# Substitutions in a minibinder against a Dyella SH3 domain-containing protein

The target was an SH3 domain-containing protein from Dyella, possibly just one domain of it: MFKRLIAIVMFCVLPYLSAQASEESSVAQREDAPVLRAVLQSQCQSNNGYVILSSKAVAPGAAADIGGADESGAFDDLKRRNMSAVSLPGGLSCRGVQLREDKEIQAFSEPLHEVAGKISLGEGWKKMHESLPGATGWMSVSLPGYAPSRDVAVVYVVLHCGSLCGQGAYVYLHRINGQWKALVRFPVWVT

The starting design was a 63-residue minibinder: MDMKLQAVVDGSEKWVDVRIVDGVAEIFYEGNKIIAPTDKNGKPSFKIAAEFVLKVAKAKEKQ

In silico complex, binder last:
């Protein structure tokens, strides 16, 4: 009698825990890569070198607060999905974009005396250029936030392109005929 | 209260001009205009602006 109860409990608990974790990861991964590829399309088609894309998602800070500008619910979802350190999906590299481990980028950024989102003048850029020839800058993106319809997404994008060159923006996307398309970029800060 | 957004549909980078007048947003794109509400912070809706851009782009494809 007691052995059957233990076996039933063990059997039910193990599959349930595995299914829960797998389902949550699977949902996040299915849509994120296509959305992020659509955000990166212009960079992927660039003939003017490449940007380094950090493997870690970036969360919008206070300077990127849009308040209640998004009635779709996609911004609220973006905030929820980027509350903790998370990795981007794979398969985002292309001709103009090189996905790199965040620790590789940190090795160049931290000794460069970055303060308040700015790299110190000249030194950080020179060091990155020497270590990564052909790089025109680096960028970070958030995981996408989705509207409840899942036909709308928003992504936060940060680009650093030089000592006094940095910007943050939101990109609004729509799924059209089964394909994600970036429609509008909303700048929220520049340096 | 003027601001600019970038229309990036189909890889083009064209300006979307937004003028905030008396608590509403006048949104201009490619010779077209709409009026939209602002949010509580006086900013235009991302959704309305993006759908306007898409509608104008689709209309131009049919021409």
């Amino acid at each position: 009698m007691f052995k059957r109860l233990i076996a039933i409990v063990m059997f039910c608990v193990l599959p349930y825990l595995s299914a829960q974790a797998s389902e949550e990861s699977s949902v996040a991964q299915r849509e994120d890569a296509p959305v992020l590829r659509a955000v990166l399309q212009s960079q992927c088609q660039s003939n003017n070198g490449y940007v380094i894309l950090s493997s870690k998602a970036v969360a919008p800070g206070a300077a990127a607060d849009i308040g209640g500008a998004d009635e779709s619910g996609a911004f609220d979802d973006l905030k929820r999905r980027n509350m903790s350190a998370v990795s981007l999906p794979g398969g985002l590299s292309c001709r103009g974009v090189q996905l790199r481990e965040d620790k590789e980028i940190q090795a160049f950024s931290e000794p460069l005396h970055e303060v308040a989102g700015k790299i110190s003048l000249g030194e950080g850029w020179k060091k990155m250029h020497e270590s990564l020839p052909g790089a025109t800058g680096w960028m970070s993106v958030s995981l996408p936030g989705y509207a409840p319809s899942r036909d709308v997404a928003v992504v936060y994008v940060v680009l650093h392109c030089g000592s006094l060159c940095g910007q943050g923006a939101y990109v609004y996307l729509h799924r059209i005929n089964g394909q994600w398309k970036a429609l509008v970029r909303f700048p929220v800060w520049v340096t | 209260m003027d601001m600019k957004l970038q229309a990036v549909v189909d890889g083009s980078e064209k300006w979307v001009d937004v003028r905030i007048v008396d608590g509403v947003a006048e949104i201009f794109y490619e010779g077209n205009k709409i009026i939209a509400p602002t949010d509580k912070n006086g900013k235009p809706s991302f959704k309305i602006a993006a759908e306007f851009v898409l509608k104008v782009a689709k209309a131009k494809e049919k021409q």

The site centered on a target strand running from K181 to P187, with Y170, Y172 and I176 alongside, a loop around I66 to D70 on one flank, and a helix carrying Q41, S42 and Q45 on another. The binder paired its first strand and the following loop with the backbone of target L183 and R185, and laid its helix across the neighboring hydrophobic side chains.

All structures here, and all verdicts on whether a substitution strengthened, weakened or maintained binding, were computed rather than measured. Each mutant was made from, and compared with, the best design so far, called the incumbent.

## 1. L54M

L54M, in the binder's helix, scored far below the starting design. Leucine had rested against target I176 and L183, whereas the methionine mutant could not be placed reliably on the target. Both side chains are hydrophobic, so this patch may have needed leucine's branched, less flexible shape.

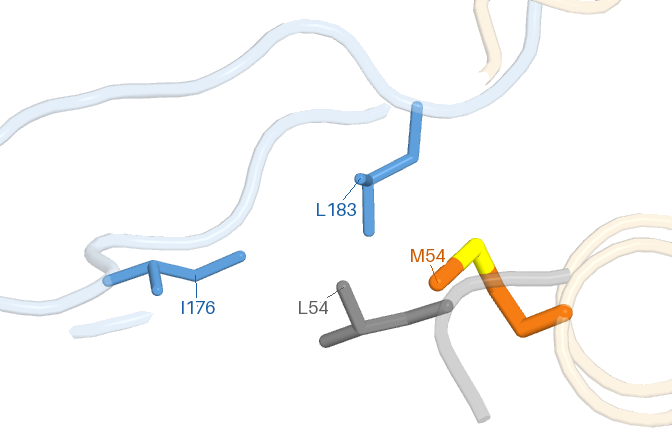
L54M, with the old side chain in gray, the new one in orange, and target I176 and L183 in blue. Only one of the repeated predictions is pictured each time, with dashes for its possible hydrogen bonds; the text counts only contacts that most of the models share.

## 2. A7Y

In the binder's first strand, A7Y was predicted to destabilize the complex severely. Alanine had only grazed target L183, and with tyrosine no trustworthy binding arrangement emerged. Position 7 lay between binder Q6 and V8, both paired with the target's backbone, so a bulky ring probably interfered with that pairing.

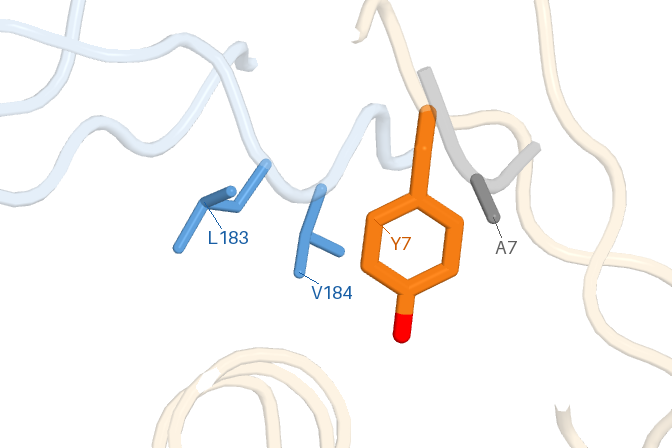
A7Y beside target L183 and V184.

## 3. V9P

V9P, in the loop after that strand, left predicted binding about the same and was not kept. Valine had leaned on target L183 and shared a backbone hydrogen bond with it. Proline, which has no backbone NH to donate, retained the packing and lost the bond, suggesting that this particular bond was dispensable.

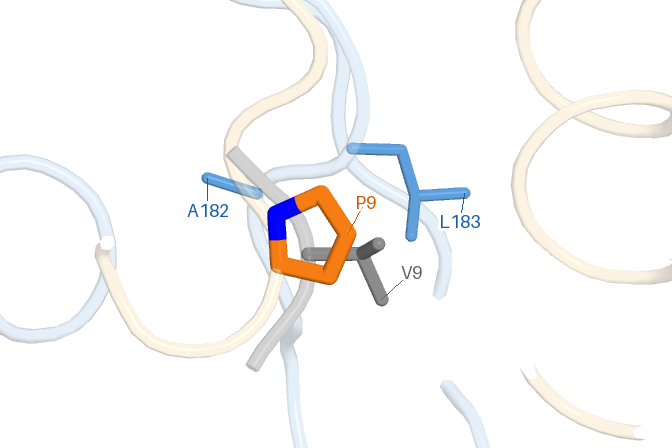
V9P with target A182 and L183.

## 4. V53L

The helix substitution V53L came out behind in the prediction. Valine had sat against target V184, but the leucine mutant had no well-defined position on the target. Leucine generally suits helices better than valine does, so the likelier problem was fitting its longer side chain into the interface.

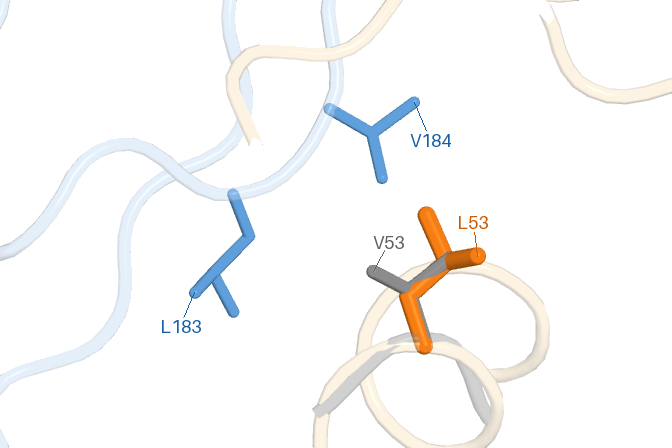
V53L laid onto the incumbent's pose, with target L183 and V184.

## 5. F46E

F46E, near the start of the binder's helix, was expected to reduce affinity sharply. The phenylalanine ring had nestled among target I66, A69, Y170, Y172 and F186, while glutamate gave no credible complex. Removing an aromatic ring and putting a charge in such nonpolar surroundings would plausibly cost both packing and hydration. The starting design remained the incumbent.

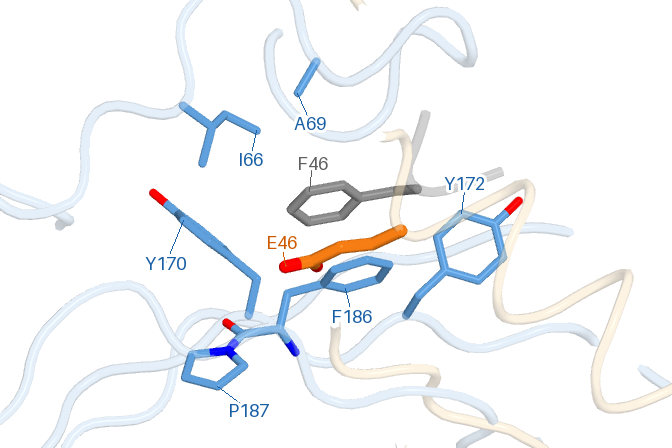
F46E superimposed on the incumbent's pose, among target I66, A69, Y170, Y172, F186 and P187.

## 6. K4E

K4E, in the first strand, scored above the starting design and became the incumbent. Lysine and glutamate alike only brushed target P187, and elsewhere binder D39 eased away from target A69. These contacts did not explain the gain. Reversing the charge may have altered longer-range electrostatics or interactions within the binder.

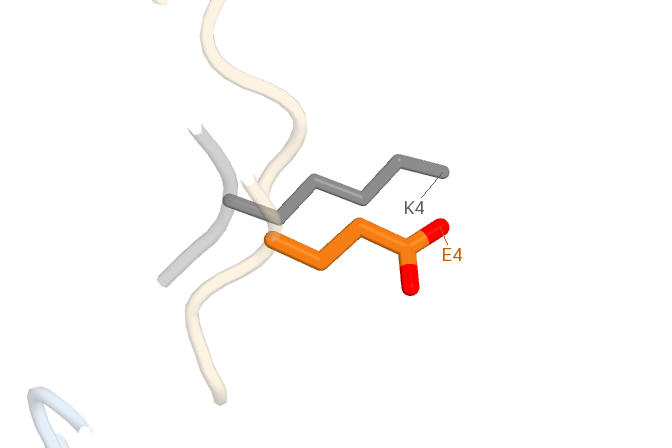
K4E, with no target residue near enough to be drawn.

## 7. D39N

Adding the loop substitution D39N produced a mutant predicted to bind far more tightly. Aspartate had merely skimmed target I66, G68 and A69, whereas asparagine hydrogen-bonded to the backbone of target G67 and G68. Other binder residues joined in: N41 settled against target G67 and bonded to its backbone, and F46 reached target D70.

Glycines leave their backbone accessible, and asparagine's amide can donate hydrogen bonds to carbonyl oxygens that a charged aspartate would repel. That difference probably let the two loops draw together. The incumbent now carried K4E + D39N.

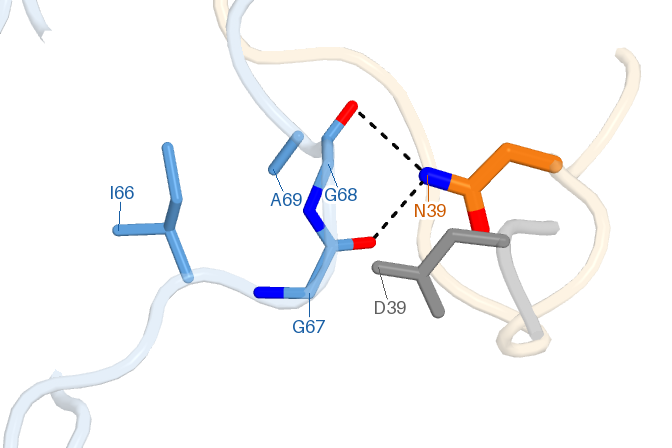
D39N next to target I66, G67, G68 and A69.

## 8. A7N

Back in the first strand, A7N fell far behind the incumbent in the prediction. Alanine's glancing contact with target L183 gave way to an uncertain placement of the whole binder. Asparagine is much smaller than tyrosine, so if crowding was the cause, even modest growth was too much here.

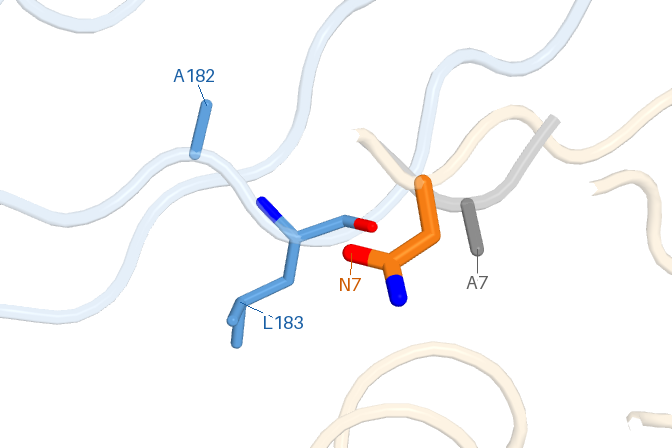
A7N overlaid on the incumbent's pose, with target A182 and L183.

## 9. Q6L

A large drop in affinity was predicted for Q6L, in the same strand. Glutamine had held target R185 through both backbone pairing and a side-chain hydrogen bond, and the leucine mutant yielded no dependable complex. Leucine's side chain cannot form hydrogen bonds, but this mutant alone could not separate that loss from an effect on the strand's shape.

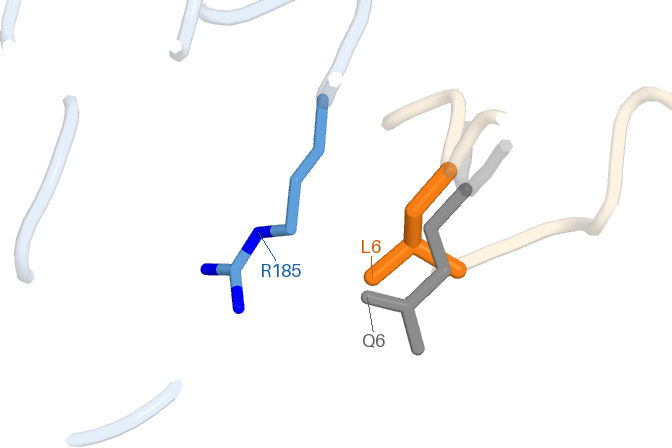
Q6L alongside target R185.

## 10. V53N

V53N, in the helix, scored far below the incumbent. Valine had offered target V184 a compact nonpolar surface, and with asparagine the binding mode was unresolved. Together with V53L, this suggested that the position needed both the size and the hydrophobicity of valine.

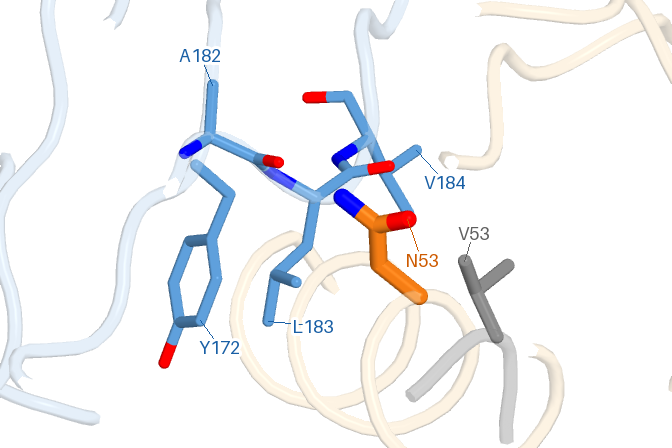
V53N laid onto the incumbent's pose, near target Y172, A182, L183 and V184.

## 11. P44L

P44L, in the loop leading into the helix, was expected to enhance affinity. Leucine, like proline before it, made only marginal contact with target A69, so the local contacts offered no explanation. Farther away, binder D10 gained a backbone hydrogen bond to target Q45. Releasing proline's constraint may have let the binder settle a little differently. The incumbent became K4E + D39N + P44L.

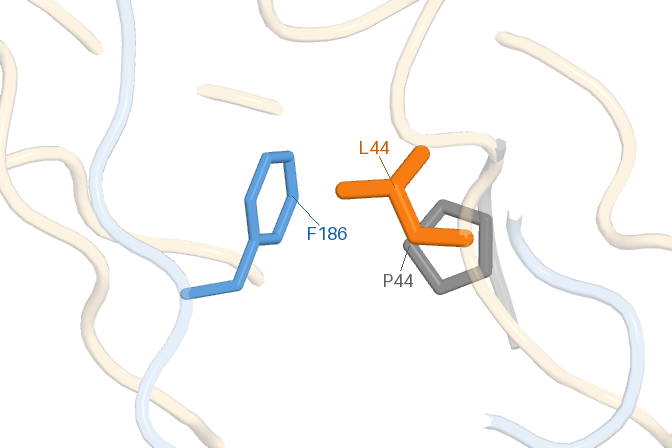
P44L shown with target F186.

## 12. G11A

G11A, in the loop after the first strand, was predicted to destabilize the complex greatly. Glycine had lain just within reach of Q41, S42 and Q45 on the target's helix, and the alanine mutant could not be positioned with confidence. There may have been no room for a methyl group, or the loop may have needed backbone angles that only glycine adopts easily.

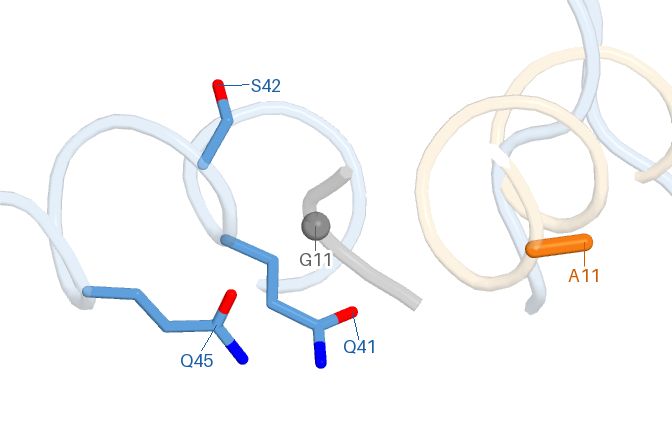
G11A superimposed on the incumbent's pose, beside target Q41, S42 and Q45.

## 13. A7V

With A7V in the first strand, the binder was predicted to bind much more weakly. Alanine's light touch on target L183 was again replaced by an ill-defined complex. Valine is nonpolar and favors strands, yet it fared poorly, as tyrosine and asparagine had. Their shared feature, being larger than alanine, was the simplest explanation.

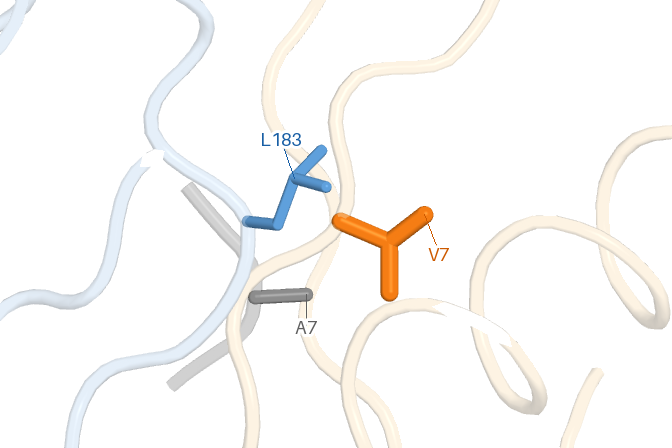
A7V next to target L183.

## 14. Q6I

The strand substitution Q6I scored about level with the incumbent and was not carried forward. Isoleucine lost glutamine's side-chain hydrogen bond to target R185, but preserved the backbone pairing and lay against target R185 and P187.

The side-chain bond therefore appeared replaceable, and its loss alone was unlikely to explain Q6L. Isoleucine branches at its beta carbon and favors strands more than leucine does, which may have protected the pairing. The comparison was imperfect, since only the isoleucine mutant carried P44L.

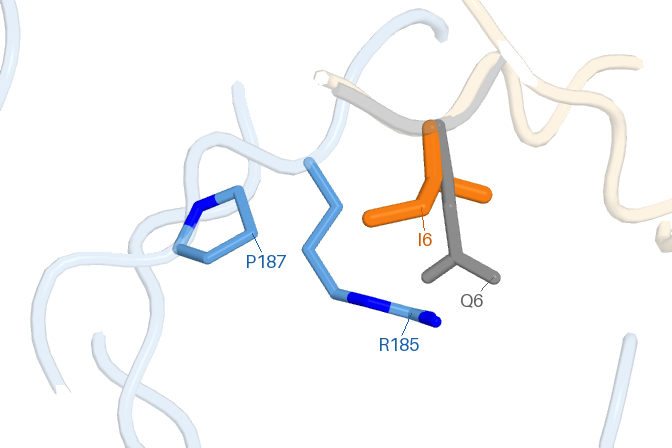
Q6I with target R185 and P187.

## 15. A49L

A49L, in the helix, made no appreciable difference to predicted binding, and the incumbent stood. Leucine met target F186 just as alanine had, and binder M3 also came to rest on that ring. The position seemed to have spare room, but the added contact brought no evident benefit.

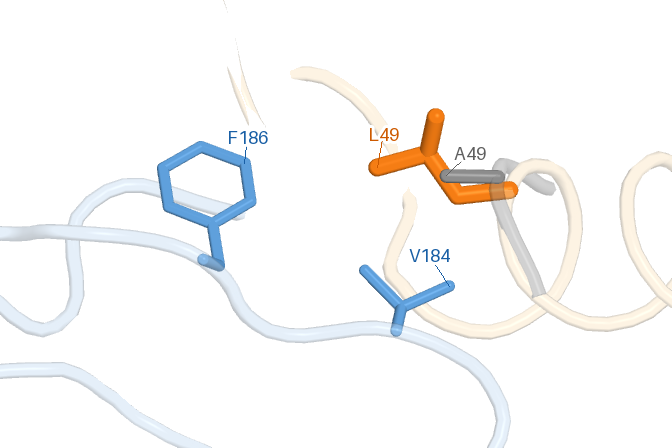
A49L near target V184 and F186.

## The final design

The best design carried K4E + D39N + P44L and scored far above the start in the prediction.

Its sequence was: MDMELQAVVDGSEKWVDVRIVDGVAEIFYEGNKIIAPTNKNGKLSFKIAAEFVLKVAKAKEKQ

In its confidently modelled interface, the strand pairing and helix packing persisted, while binder N39, N41 and K43 gathered around target G67. On the other flank, binder D10 formed a salt bridge with target K181, and binder E13 formed one with target R185 and hydrogen-bonded to target S42. No mutant tested D10 or E13 directly.

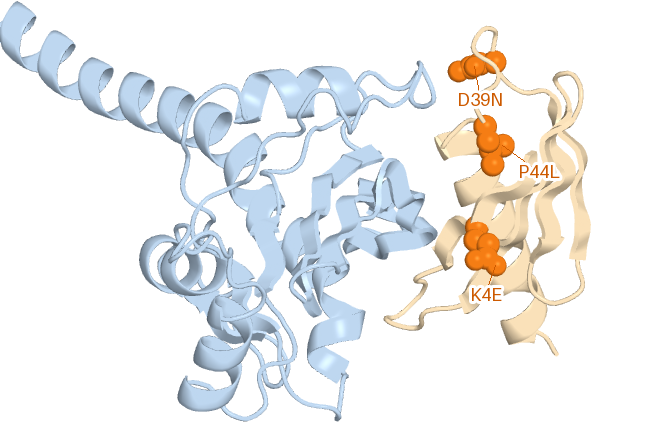
The final complex, with the target in pale blue, the binder in pale orange, and side chains that differ from the start as orange spheres.

## What this target wants from a binder

The predictions favored a binder strand paired with the backbone of target L183 and R185, backed by a closely fitted hydrophobic helix. On that helix, they favored aromatic F46 among target I66, Y170, Y172 and F186, compact V53 against target V184, and branched L54 against target I176 and L183. At the target's G67 and G68, they preferred a neutral amide to a carboxylate at binder position 39, the largest single gain. Glutamate at binder position 4 and leucine at 44 also helped, for less clear reasons.

The binder substitutions to avoid were larger residues at A7 or G11, a negative charge at 46, a longer or polar side chain at 53, methionine at 54, and leucine at 6. Isoleucine at 6, proline at 9 and leucine at 49 were tolerated without gain. Sparse contact did not mean a position was free to change: binder A7 and G11 hardly met the target, yet the predictions strongly favored keeping both small.